# A nanobody against the RelE toxin

The site on the addiction module toxin RelE from unclassified Candidatus Omnitrophota poses a problem of mixed chemistry. Leucines and phenylalanines lie among lysines, acids and neutral polar groups, across helices and an adjoining strand. A binder has to cover the nonpolar side chains without stranding their polar neighbors away from water.

Target sequence: MRYQLVFTSRAKKDLNRLPASLLDRFTKAFEQIARDPYCGKALKGELHNLFSYRMGDYRIIYQIEKNKVTVIVLKIGHRKDVYK

Starting nanobody: QVQLQESGGGLVQAGGSLRLSCAASGNTSVLIAMGWYRQAPGKEREFVAAISLVDTTKYADSVKGRFTISRDNAKNTVYLQMNSLKPEDTAVYYCASNPRRYWGQGTQVTVSS

Predicted structure:
């Protein structure tokens, strides 16, 4: 039913830098992505099914591995910085 | 959803040690922060220790040097090693993940003098 989330080393470090006040909101976002990873915006020009989920001024960048029913969270950050 | 189950509480003499365990089950891949809180009778629940996805730890000043948080990702379990226990450590200890989201039912720790 739900996708499994896997966090890269980059995404884990990004999570550690987020304001603690946002952790509940990010948890809800991860639950929604796990329920339906196609809820995010598909990013163009990518070799892997890359998606962006918007949470206020923040973005969660992830890849969908449909065959493994897995979402790989690649990075998390403020919209000004996350695409660098 | 996620279920958290604490174990390892009990009665111990001052100066003794206990190890608390918190086993997580269910959709555990959404767990991004794990930690321990405690609540003594008549007091508010207070922070004790936390561990991040990259194993960075944080402790309340009252437990630094005496308590150690750790985890075993293969078992989805977080531990709190409590050494040099004092009567002031007497409380119900709660495991929390993403602390405003998932909580265990608590385990009683009683430290006698």
């Amino acid at each position: 039913m739900r996708y499994q989330l896997v966090f890269t080393s980059r995404a884990k470090k990004d999570l550690n830098r987020l304001p603690a006040s946002l952790l509940d909101r990010f948890t809800k976002a991860f639950e929604q992505i796990a329920r339906d990873p196609y809820c995010g915006k598909a990013l163009k020009g990518e070799l892997h099914n890359l998606f962006s989920y918007r949470m206020g001024d923040y973005r969660i960048i992830y890849q969908i591995e449909k065959n493994k029913v897995t979402v790989i969270v690649l990075k998390i950050g403020h919209r000004k910085d996350v695409y660098k | 959803q996620v279920q958290l189950q604490e174990s390892g509480g009990g009665l111990v003499q001052a100066g003794g040690s206990l190890r608390l365990s918190c086993a997580a089950s269910g959709n555990t891949s959404v767990l991004i922060a794990m930690g321990w809180y405690r609540q003594a009778p008549g007091k508010e629940r207070e922070f004790v220790a936390a561990i991040s996805l990259v194993d960075t730890t944080k402790y309340a000043d009252s437990v630094k040097g005496r308590f150690t948080i750790s985890r075993d990702n293969a078992k989805n379990t977080v531990y709190l090693q409590m050494n040099s226990l004092k009567p002031e450590d007497t409380a119900v200890y709660y495991c929390a993940s993403n602390p405003r989201r998932y909580w265990g039912q608590g385990t009683q720790v009683t430290v006698s003098s």

Every structure and binding outcome here comes from prediction, and none from measurement. Residues are numbered sequentially along each chain, without an antibody numbering scheme. Each trial alters the working design, meaning the best one up to that point.

## Trial 1: V30I and L31I

The binder bearing V30I and L31I, both in CDR1, is predicted to hold the target better than the starting design. Binder V30 touches target E31, and I30, one carbon larger, also reaches target F30. Binder position 31 has no steady contact as either residue. Elsewhere, binder I32 gains target L23 and binder Y102 gains target T27. Fuller nonpolar coverage may explain the gain, though neither change is tested alone. Both enter the working design.

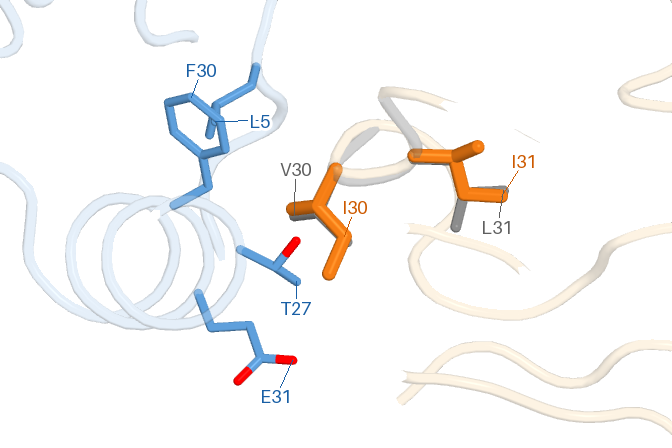
V30I and L31I near target L5, T27, F30 and E31, with old side chains gray, new ones orange and target residues blue. These views use one predicted model apiece and draw its polar contacts as dashes; the description keeps to bonds found in a majority of the models.

## Trial 2: R101Y

Against the working design, the R101Y variant wins on predicted affinity. In CDR3, R101 forms salt bridges with target D24 and E31 and lies against T27 and K28, which puts its positive charge near the lysine's. Y101 rests against all of these residues without a charge. A broad ring and relief from repulsion apparently outweigh the lost salt bridges. R101Y is carried forward.

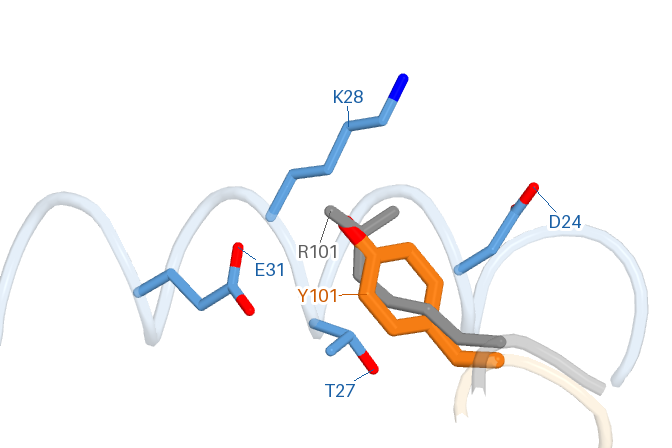
R101Y beside target D24, T27, K28 and E31.

## Trial 3: N98H

The predicted binding outcome for N98H, compared with the working design, is a large loss. In CDR3, N98 sits against target T27 and hydrogen-bonds to it. The variant has no reliable modelled pose, so its contacts are unknown. Histidine can also hydrogen-bond, but its bulkier ring may not fit the geometry that suits the amide. N98 stays.

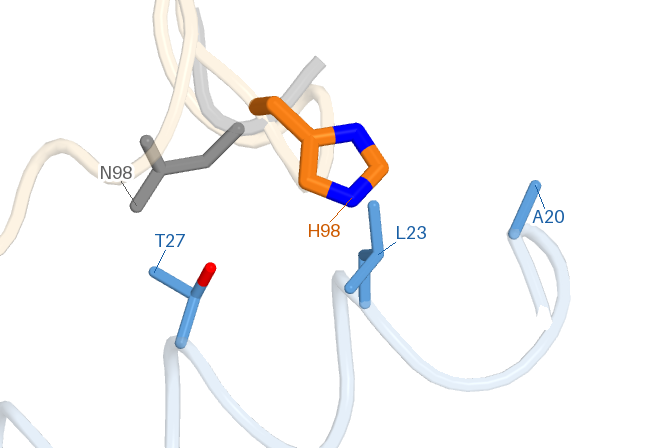
N98H laid onto the earlier design's pose, with target A20, L23 and T27.

## Trial 4: I32L

I32L is computed to weaken binding. Both isomers at this CDR1 position touch target F7, L15 and F30, but in the variant, binder L53 loses its contact with target F7. Moving the side chain's branch one carbon outward may disturb the neighboring fit, even though the residue's own partners are unchanged. The working design keeps I32.

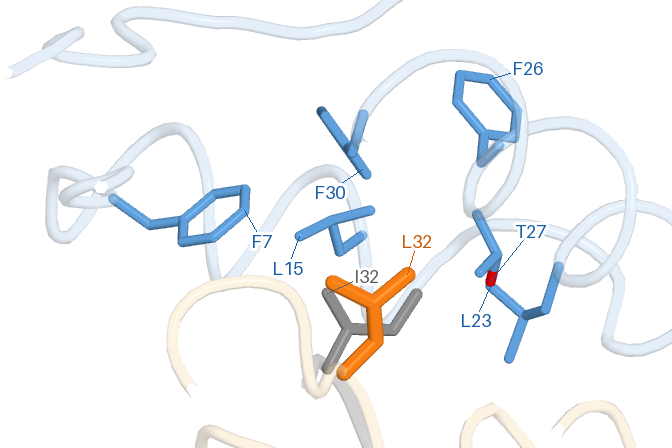
I32L among target F7, L15, L23, F26, T27 and F30.

## Trial 5: S52V and T56Y

By the model's reckoning, the variant with S52V and T56Y is a far weaker binder than the working design. In CDR2, S52 and T56 both hydrogen-bond to target N16, and the variant cannot be placed with confidence. Valine lacks a hydroxyl and tyrosine holds its own much farther out, so lost bonding or added bulk could be responsible. The two effects cannot be separated, and neither change is kept.

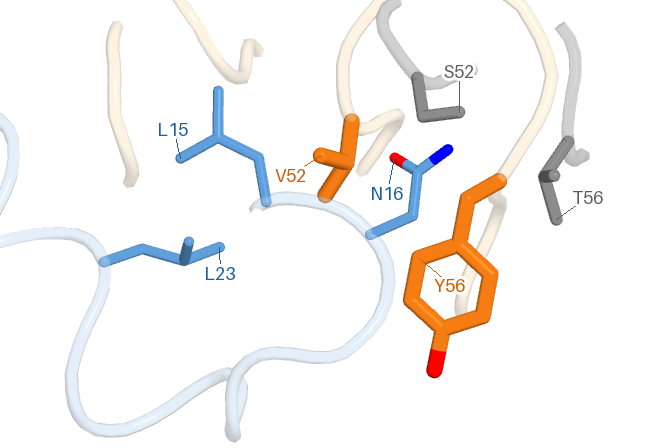
S52V and T56Y near target L15, N16 and L23.

## Trial 6: L53G

The binder bearing L53G is expected to hold the target far less well than the working design. L53 in CDR2 lies against target F7 and K12, where leucine suits both the aromatic ring and the lysine's hydrocarbon stem. With glycine, no dependable pose emerges. Removing the side chain probably uncovers this patch and may loosen the loop. L53 remains.

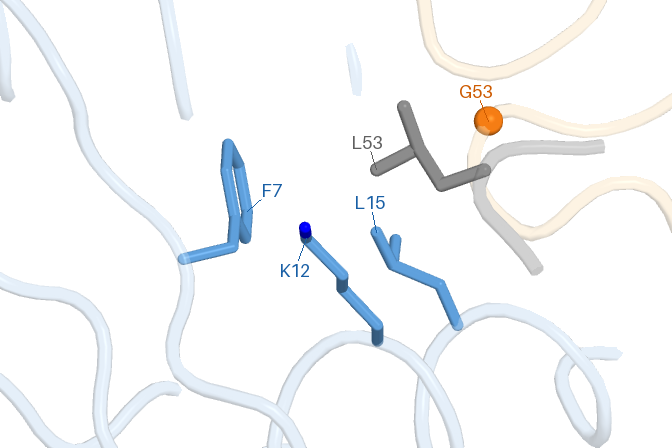
L53G with target F7, K12 and L15.

## Trial 7: N27S

Against the working design, the N27S variant loses heavily on predicted affinity. Binder N27 in CDR1 rests against target R2, and S27 hydrogen-bonds to that arginine instead. Meanwhile, binder I32 loses target F7 and F30, and binder L53 loses F7 as well. The binder seems to shift, giving up nonpolar contact that the new bond does not repay. The change is dropped.

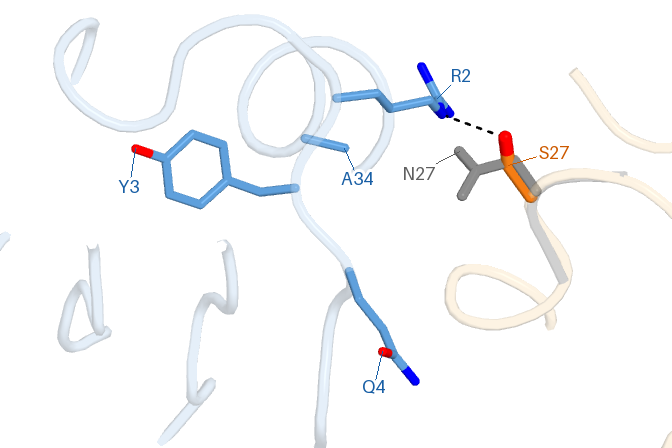
N27S near target R2, Y3, Q4 and A34.

## Trial 8: S29N

For S29N, the computed outcome relative to the working design is a large loss of binding. S29 in CDR1 fits against Q4 and L5 on the target strand and hydrogen-bonds to the backbone of L5. The variant yields no trustworthy pose. Asparagine is polar too, but may be too long for so close an approach to the main chain. S29 is retained.

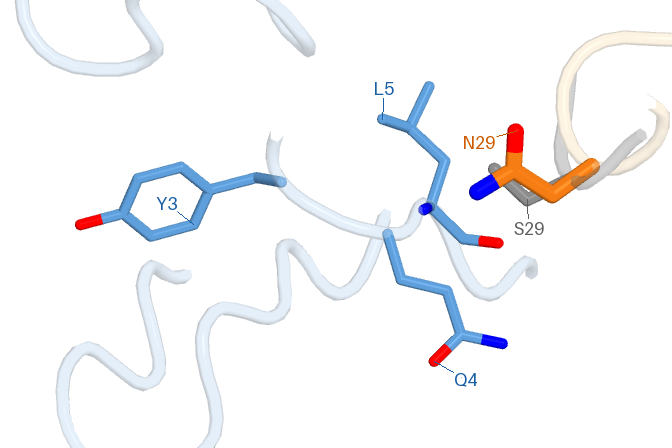
S29N beside target Y3, Q4 and L5.

## Trial 9: S29M and T56S

Together, S29M and T56S are predicted to weaken binding greatly. The original residues hydrogen-bond to the target, S29 to the L5 backbone and T56 to N16, and the variant's placement is uncertain. Methionine adds bulk and removes a hydroxyl, whereas serine at 56 keeps one. That makes S29M the likelier cause, although this pairing cannot establish it. Both are discarded.

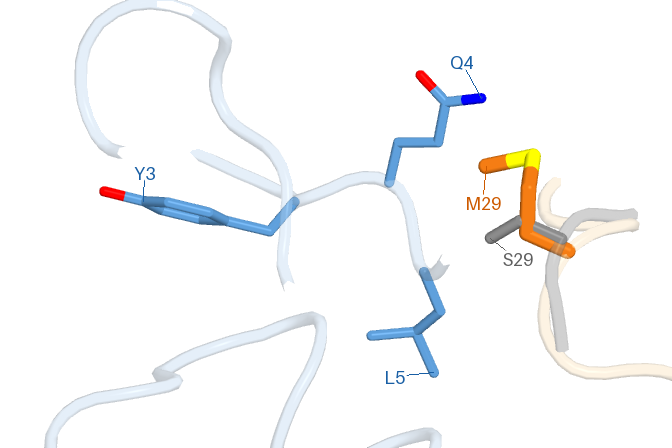
S29M beside target Y3, Q4 and L5.

## Trial 10: N98G

The model rates the N98G variant a far weaker binder than the working design. Glycine removes the side chain that meets target T27, and the complex again has no reliable arrangement. Since both a larger and a smaller residue fare badly, the position appears to need asparagine's particular reach and hydrogen bonding. N98 stays.

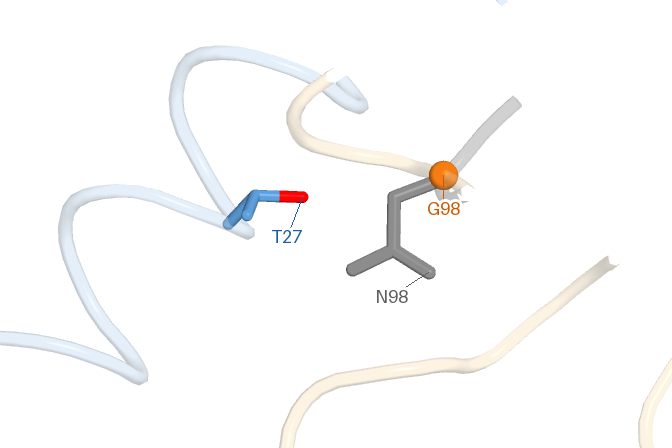
N98G laid onto the earlier design's pose, with target T27.

## Trial 11: V54A

The binder bearing V54A is predicted to grip the target better than the working design. V54 in CDR2 presses against target K12 and N16, while A54 only grazes them. Reduced contact does not itself explain a gain. Possibly valine crowds these polar side chains or shields them from water. V54A joins the working design.

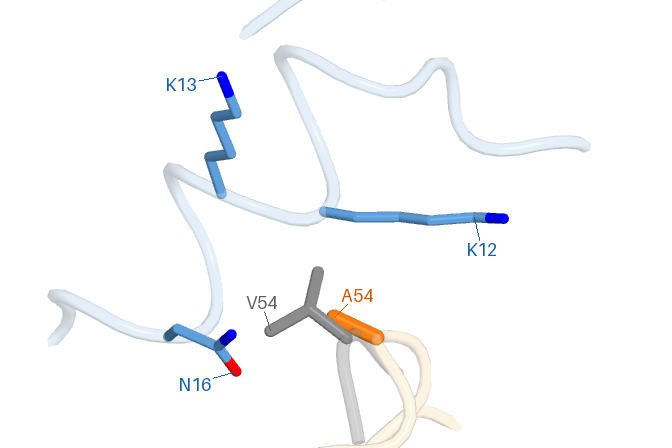
V54A near target K12, K13 and N16.

## Trial 12: S29A

Set against the working design, the S29A variant loses by a wide margin on computed affinity. No credible pose replaces serine's fit against target Q4 and L5. Alanine is serine without the hydroxyl, so excess bulk cannot be the cause here. With the earlier variants, this suggests a need for both small size and the hydrogen bond to the L5 backbone. S29 is kept.

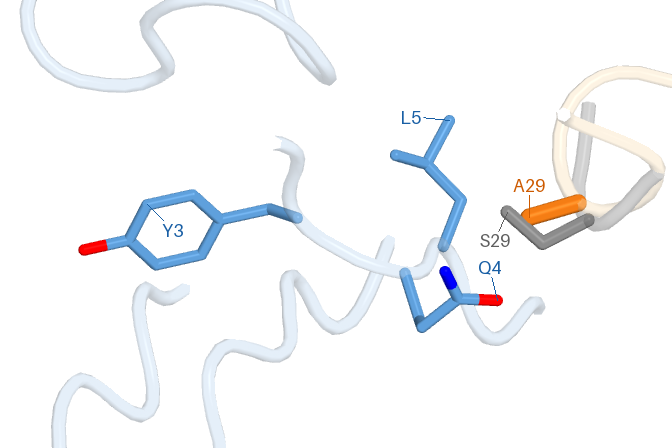
S29A laid onto the earlier design's pose, with target Y3, Q4 and L5.

## Trial 13: Y101H

The predicted binding outcome for Y101H, next to the working design, is about even. Y101 at this stage lies against target D24, T27 and K28. H101 keeps T27 and K28 and hydrogen-bonds to D24, so a smaller polar ring seems able to do the same job. With no clear gain, Y101 stays.

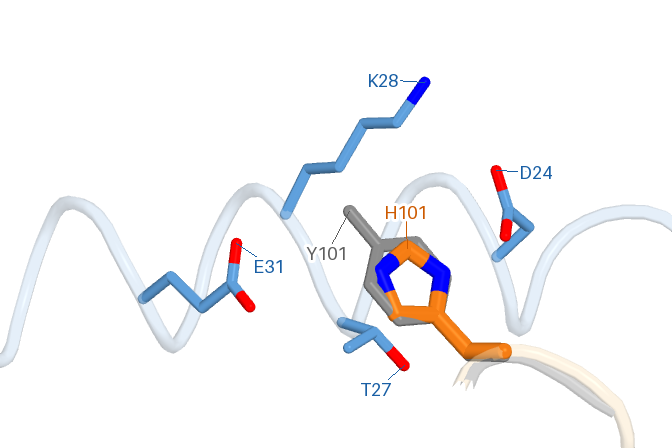
Y101H beside target D24, T27, K28 and E31.

## Trial 14: Y101I

In the model, Y101I weakens binding. I101 still touches target D24 and T27 but loses K28, which both tyrosine and histidine reach. The position seems to favor a flat ring with a polar group, able to meet the lysine without arginine's positive charge. The working design retains Y101.

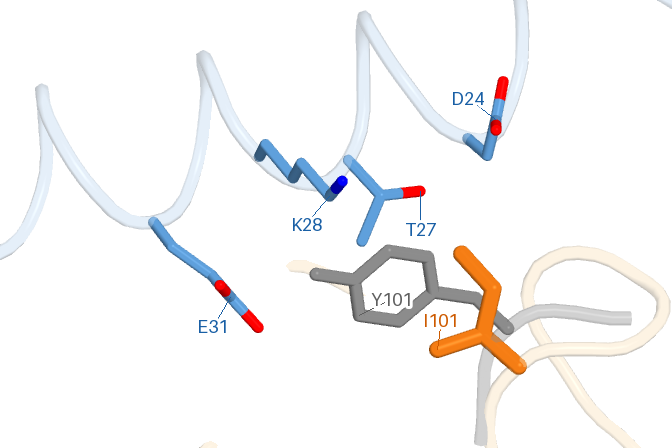
Y101I beside target D24, T27, K28 and E31.

## Trial 15: L53E

By the model's estimate, the L53E variant binds far more weakly than the working design. E53 keeps leucine's contact with target K12 and adds a salt bridge to it, but loses target F7. Together with the glycine result, this suggests that covering F7 is the main job here, and that an ion pair is a poor substitute. L53 remains.

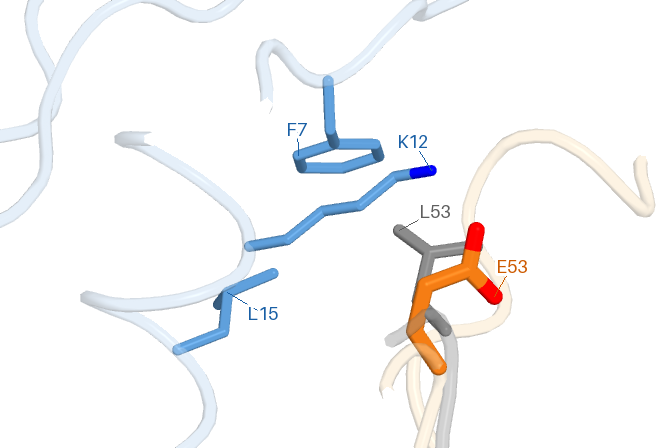
L53E with target F7, K12 and L15.

## Trial 16: I30Y

The binder bearing I30Y is expected to attach far less well than the working design. Binder I30 fits against target F30 and E31, while the tyrosine variant has no dependable pose. A site that accepts valine and isoleucine may lack room for a long, rigid ring. I30 stays.

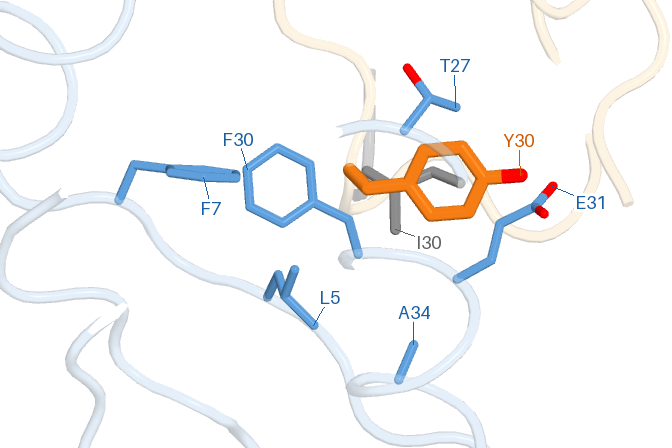
I30Y laid onto the earlier design's pose, with target L5, F7, T27, F30, E31 and A34.

## Trial 17: I32T

Against the working design, the I32T variant comes out ahead on predicted affinity. T32 keeps isoleucine's contacts with target L15 and F30 but gives up F7, and binder S52 loses its hydrogen bond to target N16. These losses do not explain the gain. Threonine shares isoleucine's branching next to the backbone, which leucine lacks, so a compact branched shape may matter more than hydrophobicity. I32T is carried forward.

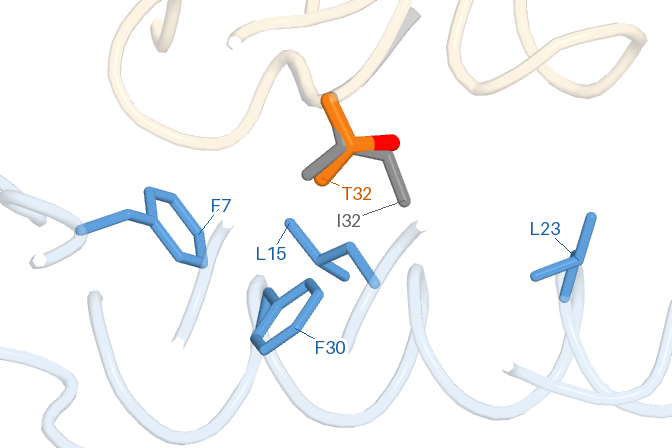
I32T among target F7, L15, L23 and F30.

## The final design

The best design overall carries V30I, L31I, I32T, V54A and R101Y. It is predicted to bind far better than the starting nanobody, with a confidently modelled interface.

Final sequence: QVQLQESGGGLVQAGGSLRLSCAASGNTSIITAMGWYRQAPGKEREFVAAISLADTTKYADSVKGRFTISRDNAKNTVYLQMNSLKPEDTAVYYCASNPRYYWGQGTQVTVSS

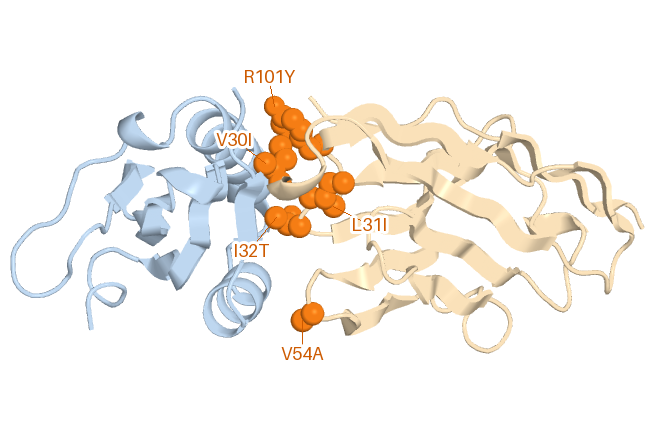
The whole final complex, with the target pale blue, the binder pale orange and side chains that differ from the start as orange spheres.

## What this target wants from a binder

In CDR1, the predictions favor serine at 29 to bond with the target's L5 backbone, and asparagine at 27 beside target R2. They favor modest, branched side chains around target F30: threonine at 32 and isoleucine at 30, the latter supported only in combination with L31I.

In CDR2, they favor leucine at 53 across target F7 and K12, with a small alanine at 54. In CDR3, they favor asparagine at 98 for target T27, and tyrosine or histidine at 101 across target D24, T27 and K28. Binder P99 touches target L23 and binder Y102 hydrogen-bonds to target E31, but neither is varied. Also untested is framework K75, whose charge sits near the like charge of target K12.

The predictions argue against replacing binder S29 or N98, placing a bulky ring at 30 or leucine at 32, and making the paired S52V and T56Y changes. They also disfavor trading nonpolar contact for a new hydrogen bond or salt bridge, as N27S and L53E do. On this site, they favor side chains of the right size and shape over simply adding contacts.